User: The target is a plasmid stabilization protein from Pseudomonadota: MRFRQLRGAIRDLDEALVHYARIHATLVRSLADEVGVARQRIGEQPDAWHPLGAGLRRYVLRRFPYTIIYRADPEEIVIVAYAHQRRRPGFWRNRLRTDE

The starting antibody Fv, with heavy (HC) and light (LC) chains each numbered sequentially, is: VH: EVQLQQSGPELVQPGASVKISCKTSGYTFTEYYMHWVKQSHGKSLEWIGGIDPYNGKTSYKQSFKDKATLTVDKSSSTAYMELNSLTSEDSAVYYCATDDFEYWGQGTLVTVSA VL: DILLTQSPAILSVSPGERVSFSCRASQSVNNGLHWFQQRINGSPRLLIEYVSNRASGIPSRFSGSGSGTDFTLTINSVESEDIADYYCQQTLMGHPTFGSGTKLEIK

This is the structural model for those sequences.
């Protein structure tokens, strides 16, 4: 299963990694590892996670306050956002129209 | 203005089926997940299942997998729930609600006569 | 399934009193906890989303707090129009689940 990330999702993840690097370098590695595991699980079972409408689903990280927002297209998984729980719910809904 | 308008009350006999409609307006039907919720008289709310109008994919609470069938009609922006093999335990008010649960239908009373 | 336990089942207060509604989750739901009001013969009405955010049009006397497994809805000064059932709900873990409800009565 191929993964593609929207620009906004790449920015979300970069901002998260920078944030945790200021706290402690081991958190950066832990976040990256959990995101890697999450993407693997999404790729193995794209329809197992909570649905949001518009073909979107969410995967909630266990150790970090982030949720992966994605859409499973026929040939790829599109990562729409890495949403921090304190962000406005649904802030990412316009990204598919603007490819952000 | 967002509105979810449900079909009217149903009085049915045991063993029958009923199909409840939820007609939506005021938002883009395919952009939001649709939930269905049961409320038995004097009791709490129970999630039945939901459907993504974009692709028709459904999810059901385990106890409702053999009871409820969720469908949508994109051309009329309407969601449907069919309940089969009705018993007195199915007598309840049934609601449709948006994926954020901010908007609810007015409820559809189903009464299964003994 | 995530169990949401509300207590007490019935709150009976006088107008103007402060009341608090308790909701306890069987496991952490992070901030995915919401509160609803349901008046007699009415549909559920979203009061508070994500623990503490008032929904559009909700009076400021309603507030929410808590985290993880323990959550509270508070009405600072109860008014007669607040007679209703109140439900908590979680939407973060598994399928949505609702609490057992607390009935608010006015003496």
């Amino acid at each position: 299963m191929r993964f593609r990330q929207l620009r906004g999702a790449i920015r979300d993840l970069d901002e998260a990694l920078v944030h945790y690097a200021r706290i402690h370098a081991t958190l950066v590695r832990s976040l990256a590892d959990e995101v890697g595991v999450a993407r693997q699980r999404i790729g193995e079972q794209p329809d197992a996670w909570h649905p949001l409408g518009a073909g979107l689903r969410r995967y909630v990280l266990r150790r970090f306050p982030y949720t992966i927002i994605y859409r499973a297209d026929p040939e790829e998984i599109v990562i729409v956002a890495y949403a921090h729980q304190r962000r406005r719910p649904g802030f990412w809904r316009n990204r598919l129209r603007t490819d952000e | 203005e967002v509105q979810l308008q449900q079909s009217g009350p149903e009085l049915v006999q045991p063993g029958a089926s009923v199909k409840i409609s939820c007609k939506t307006s005021g938002y883009t039907f395919t952009e939001y997940y649709m939930h269905w919720v049961k409320q038995s008289h004097g009791k709490s709310l129970e999630w039945i299942g939901g459907i993504d109008p974009y692709n028709g994919k459904t999810s059901y609470k385990q106890s409702f997998k053999d009871k409820a069938t969720l469908t949508v009609d994109k051309s009329s922006s309407t969601a449907y729930m069919e309940l089969n093999s009705l018993t007195s335990e199915d007598s309840a008010v049934y609601y449709c609600a948006t994926d954020d649960f901010e908007y609810w239908g007015q409820g559809t009373l189903v009464t299964v006569s003994a | 399934d995530i169990l949401l336990t509300q207590s007490p089942a019935i709150l009976s207060v006088s107008p103007g009193e402060r009341v608090s509604f308790s909701c306890r989750a069987s496991q952490s739901v992070n901030n995915g906890l919401h509160w609803f009001q349901q008046r007699i013969n009415g549909s559920p009405r979203l009061l508070i989303e994500y623990v503490s955010n008032r929904a559009s049009g909700i009076p400021s006397r309603f507030s929410g707090s808590g985290s993880g497994t323990d959550f509270t809805l508070t009405i600072n000064s109860v008014e007669s129009e607040d007679i209703a059932d109140y439900y908590c709900q979680q939407t973060l873990m598994g399928h949505p689940t609702f609490g057992s409800g607390t009935k608010l009565e006015i003496k």

Expert: All structures and binding effects here are computed predictions, not measurements.

User: The first trial puts valine in place of LC Ala55, a CDR-L2 residue with no lasting target contact. Does this variant hold the target more tightly?

Expert: Seemingly not; its predicted grip stays similar. Valine makes no lasting contact either, so its extra bulk probably has nothing to meet. The starting design remains the parent, the best so far.

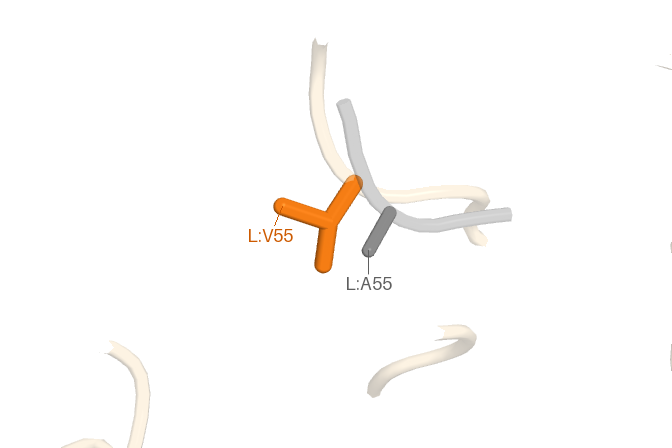
Valine in place of LC Ala55, with the old side chain gray, the new one orange, and no target residue (blue in these close-ups) near enough to draw. Here and below, any dashes link polar atoms that lie close in one sampled model; some don't hold up in repeat predictions, and the text doesn't count them.

User: Next comes glutamate in place of HC Asp99 in CDR-H3, together with arginine in place of LC Tyr50 in CDR-L2. The aspartate forms a salt bridge with target Arg93, and the tyrosine rests against target Pro89. Is the pair likely to strengthen binding?

Expert: Yes, likely by a large margin, and this becomes the parent. Glu99 keeps the salt bridge and also reaches target Leu52, while Arg50 still meets Pro89. Glutamate's extra methylene may improve packing, but neither swap can be credited alone.

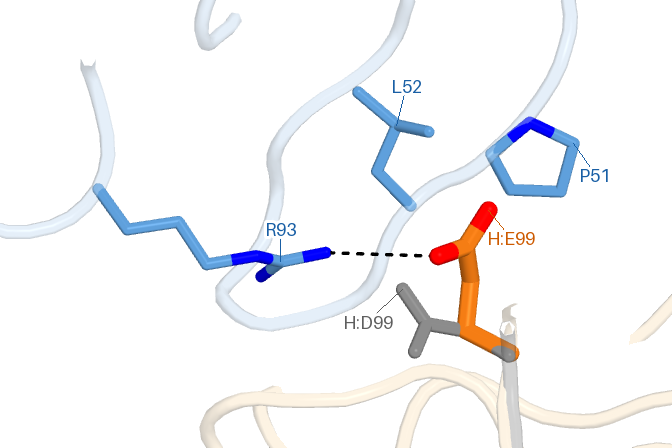
Glutamate in place of HC Asp99, with target Pro51, Leu52 and Arg93.

User: In CDR-H1, HC Tyr32 lies against target Arg93; in CDR-L1, LC Asn31 grazes target Gln85. Determine whether binding rises with proline in place of Tyr32 and serine in place of Asn31.

Expert: No, predicted binding falls sharply, and no reliable bound arrangement emerges. Proline removes the aromatic ring and constrains the backbone, which could explain it, but the serine may share the blame.

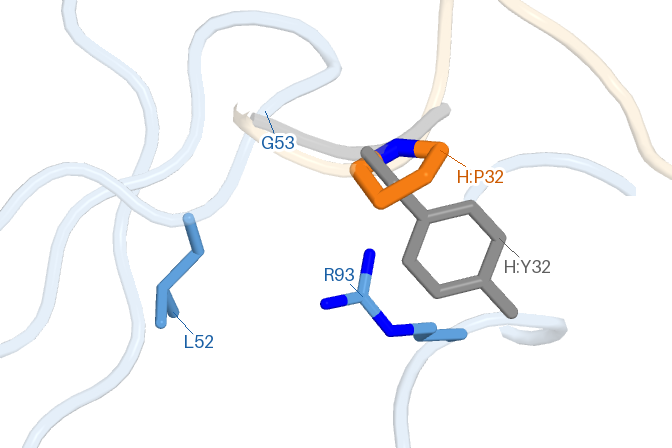
Proline in place of HC Tyr32, overlaid on the parent's pose, with target Leu52, Gly53 and Arg93.

User: HC Asp52 in CDR-H2 sits against target Gly53 and hydrogen-bonds to the backbone of target Ala54 and Gly55. With threonine in its place, does the antibody hold on more tightly?

Expert: Seemingly not; its predicted grip loosens greatly, and its placement becomes uncertain. A carboxylate is well suited to accepting hydrogen bonds from a loop's backbone NH groups, and threonine's lone hydroxyl probably cannot substitute.

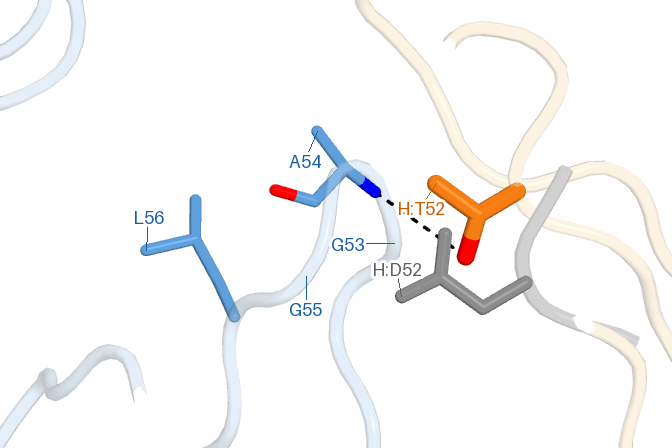
Threonine in place of HC Asp52, with target Gly53, Ala54, Gly55 and Leu56.

User: Is asparagine in place of HC Asp52, against that same backbone, likely to strengthen binding?

Expert: No, it probably weakens it greatly, again without a dependable pose. Asparagine has nearly the same shape, which suggests that the site needs aspartate's charge or its pair of accepting oxygens.

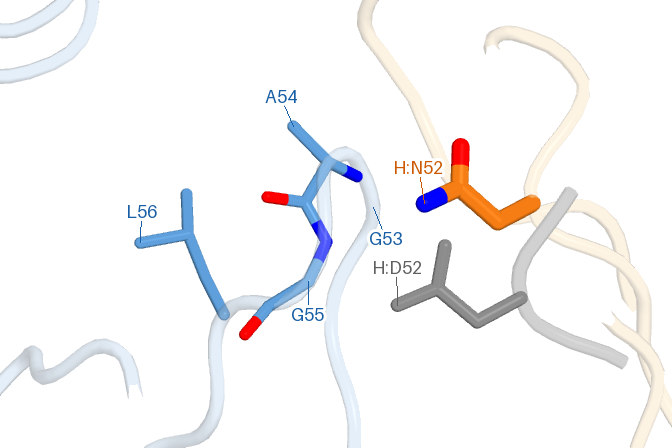
Asparagine in place of HC Asp52, with target Gly53, Ala54, Gly55 and Leu56.

User: LC Thr91 in CDR-L3 hydrogen-bonds through its backbone to target Arg58. Determine whether binding rises with glycine in its place.

Expert: No, it stays about flat in the prediction. Glycine only brushes target His50 and Arg58, so the original bond seems to add little in this parent. Threonine stays.

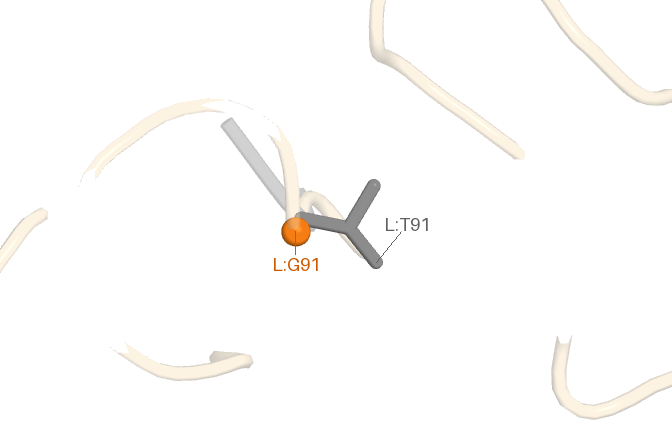
Glycine in place of LC Thr91, with no target residue near enough to draw.

User: LC Arg50 rests against target Pro89. Does a variant with lysine in its place grip more tightly?

Expert: Seemingly not; its predicted grip loosens. Lysine only skims target Gln85 and Pro89. The positive charge is preserved, so arginine's broad, flat end may be what helps it pack here.

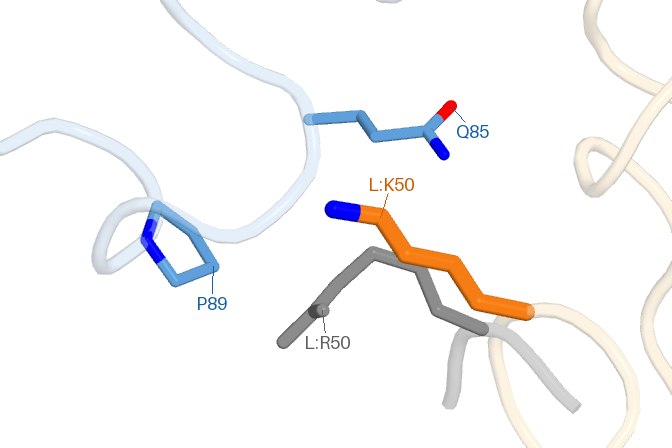
Lysine in place of LC Arg50, with target Gln85 and Pro89.

User: Is arginine in place of HC Asp52, the backbone partner of target Ala54 and Gly55, likely to strengthen binding?

Expert: No, it probably weakens it severely, and no convincing complex is predicted. Arginine is long and donates hydrogen bonds, a likely mismatch where a compact acceptor fits.

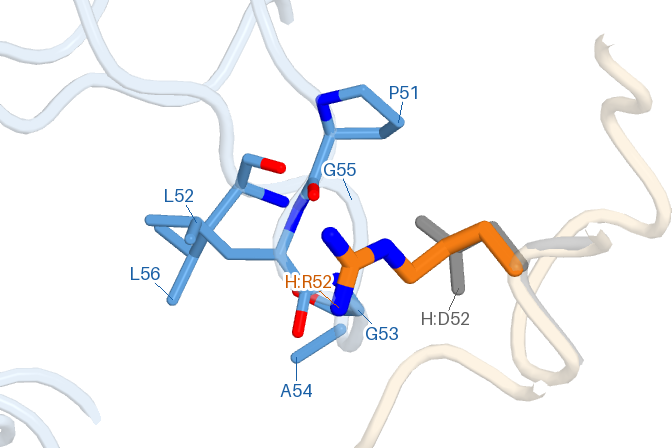
Arginine in place of HC Asp52, overlaid on the parent's pose, with target Pro51 through Leu56.

User: HC Thr30 in CDR-H1 shares a backbone-to-backbone hydrogen bond with target Ala54, in the loop that HC Asp52 holds. Determine whether binding rises with alanine in place of Thr30 and leucine in place of Asp52.

Expert: No, computed binding drops steeply, with no trustworthy pose. Leucine's side chain cannot hydrogen-bond to the loop. Losing aspartate may be explanation enough, so alanine's own effect is unknown.

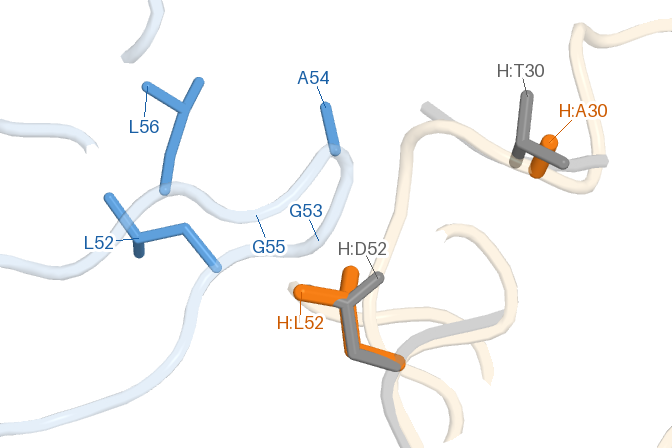
Leucine in place of HC Asp52 and alanine in place of HC Thr30, overlaid on the parent's pose, with target Leu52 through Leu56.

User: HC Tyr33 in CDR-H1 lies against target Pro51 and Leu52, and its backbone hydrogen-bonds to that of Leu52. Does isoleucine in its place give a tighter hold?

Expert: Seemingly not; the predicted hold is far looser and the pose unreliable. Isoleucine is hydrophobic too, but its branched shape probably cannot cover this strand as a flat ring does.

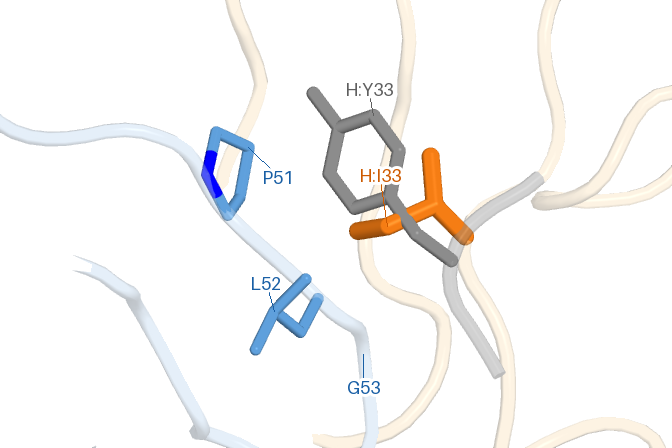
Isoleucine in place of HC Tyr33, with target Pro51, Leu52 and Gly53.

User: Take isoleucine in place of HC Thr30 with serine in place of HC Asp52, where both old residues bond to the backbone of target Ala54. Is this likely to strengthen binding?

Expert: No, it probably weakens it greatly, leaving the docking uncertain. Serine, like threonine, offers a hydroxyl where a carboxylate seems needed. The isoleucine's share cannot be separated out.

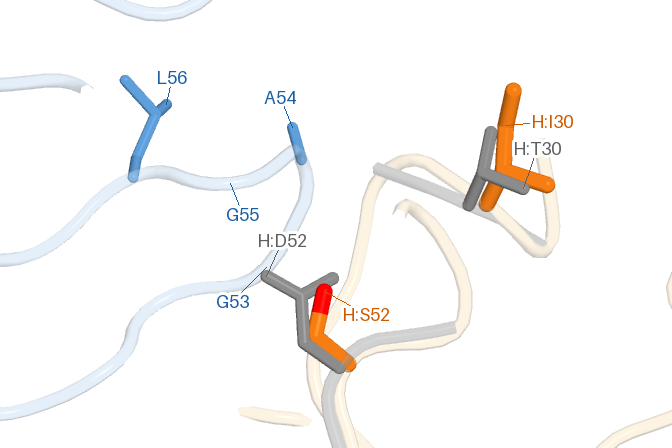
Serine in place of HC Asp52 and isoleucine in place of HC Thr30, overlaid on the parent's pose, with target Gly53 through Leu56.

User: LC Gly32 in CDR-L1 has no stable contact with the target. Determine whether binding rises with alanine in its place.

Expert: Yes, predicted binding rises, making this the new parent. The added methyl meets target Val60, plausibly filling a small hydrophobic gap.

Other contacts shift too. HC Tyr33 gains packing against target Gly53, and HC Glu99 trades its salt bridge with target Arg93 for a bond from its backbone to target His50. HC Thr30 loses its bond to target Ala54, while HC Lys57 loses its salt bridge with target Asp47 and sits near the like-charged target Arg57. The gain may therefore involve more than the methyl's own contact.

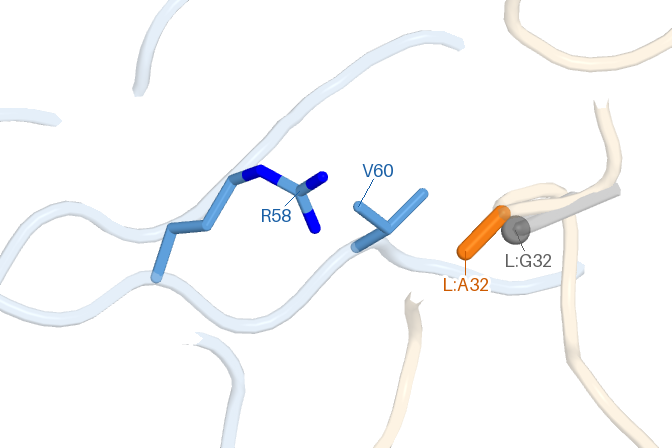
Alanine in place of LC Gly32, with the earlier binder overlaid on the new pose, beside target Arg58 and Val60.

User: LC Gly94 in CDR-L3 shares a backbone-to-backbone hydrogen bond with target Ala48. Does a variant with alanine in its place hold on more tightly?

Expert: Seemingly yes; its predicted grip tightens, and it becomes the parent. Alanine keeps the bond and also packs against Ala48, although LC Leu92 loses contact with target Tyr59. The methyl probably adds a snug contact and may steady the CDR.

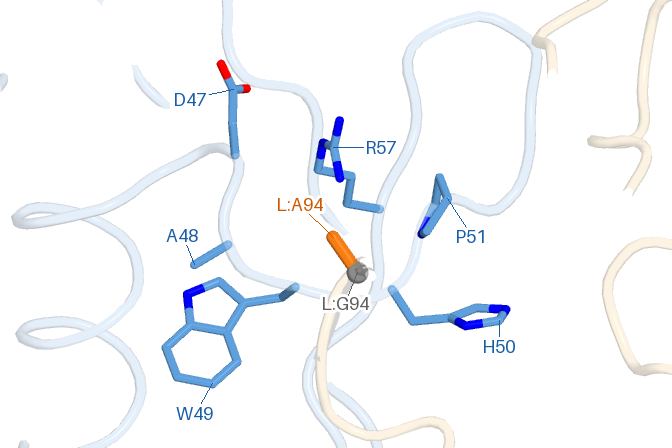
Alanine in place of LC Gly94, with target Asp47 through Pro51 and Arg57.

User: LC Arg50 now leans on target Gln85. Is histidine in its place likely to strengthen binding?

Expert: No, it is probably neutral, so arginine stays. Histidine touches target Val60 as well as Gln85. Taken with the lysine result in an earlier parent, this suggests that a flat group matters more here than charge.

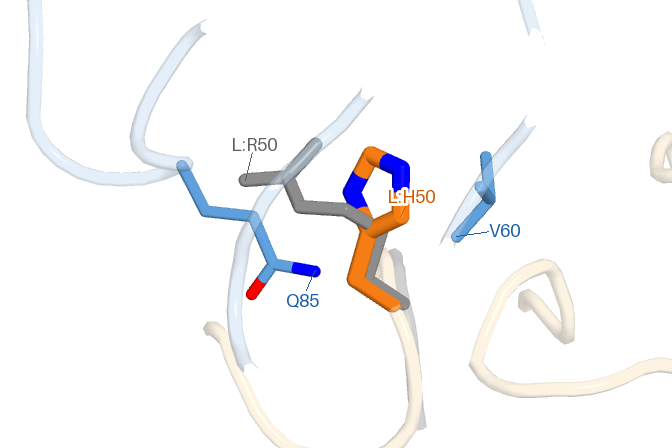
Histidine in place of LC Arg50, with target Val60 and Gln85.

User: LC Asn53 in CDR-L2 only grazes target Gln85. Determine whether binding rises with threonine in its place.

Expert: No, it is predicted to stay flat, and the parent is unchanged. Threonine makes the same glancing contact, so the position is probably too peripheral for this swap to matter.

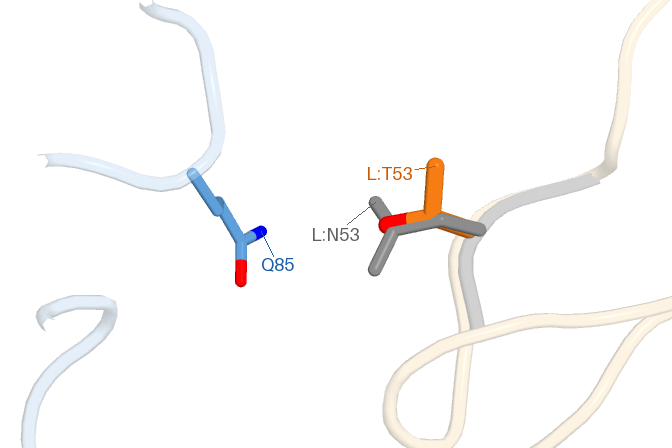
Threonine in place of LC Asn53, with target Gln85.

User: HC Glu31 in CDR-H1 hydrogen-bonds through its backbone to target Arg93. Does isoleucine in its place tighten the hold?

Expert: Seemingly not; the predicted grip stays similar, and glutamate is kept. Isoleucine packs against Arg93 instead, perhaps exchanging one modest contact for another.

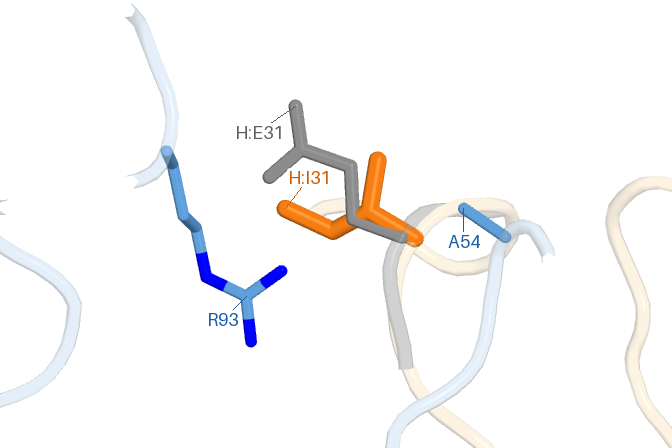
Isoleucine in place of HC Glu31, with target Ala54 and Arg93.

User: Which design is best overall?

Expert: The one carrying HC Glu99 and LC Ala32, Arg50 and Ala94. It is predicted to bind far better than the start, with a confidently modelled interface: VH: EVQLQQSGPELVQPGASVKISCKTSGYTFTEYYMHWVKQSHGKSLEWIGGIDPYNGKTSYKQSFKDKATLTVDKSSSTAYMELNSLTSEDSAVYYCATEDFEYWGQGTLVTVSA VL: DILLTQSPAILSVSPGERVSFSCRASQSVNNALHWFQQRINGSPRLLIERVSNRASGIPSRFSGSGSGTDFTLTINSVESEDIADYYCQQTLMAHPTFGSGTKLEIK

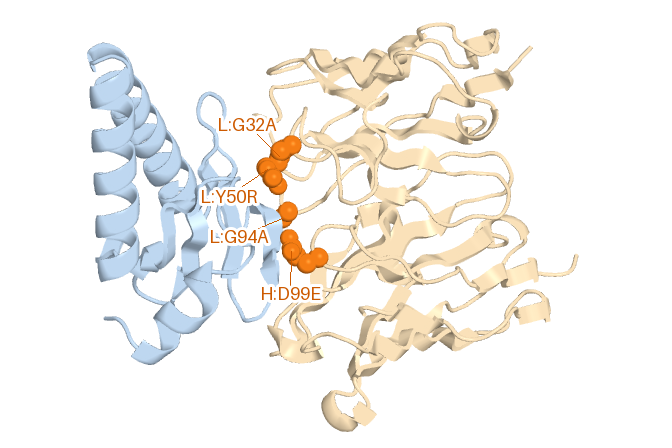
The final complex, with the target pale blue, the binder pale orange and the side chains that differ from the start as orange spheres.

User: What does this target want from a binder?

Expert: The predictions favor a close fit to the target stretch from Ala48 to Gly55. That means aspartate at HC 52 for the Ala54 and Gly55 backbone, and a flat tyrosine ring at HC 33 over Pro51 to Gly53. HC Glu99 bonds to target His50 and HC Tyr32 holds target Arg93, though neither position is tested alone.

On the light chain, they favor alanine over glycine at LC 32 and 94, against target Val60 and Ala48, and a flat-ended arginine or histidine at LC 50, beside target Gln85. The final model also has LC Asn30 and Asn31 bonding along target Tyr59 to Arg62, and LC Thr91 to Met93 meeting target Trp49, His50 and Arg58.

They argue against replacing HC Asp52, even with asparagine, and against isoleucine at HC 33, lysine at LC 50, or proline at HC 32 paired with serine at LC 31. The swaps tried at HC 31 and LC 53, 55 and 91 make little predicted difference.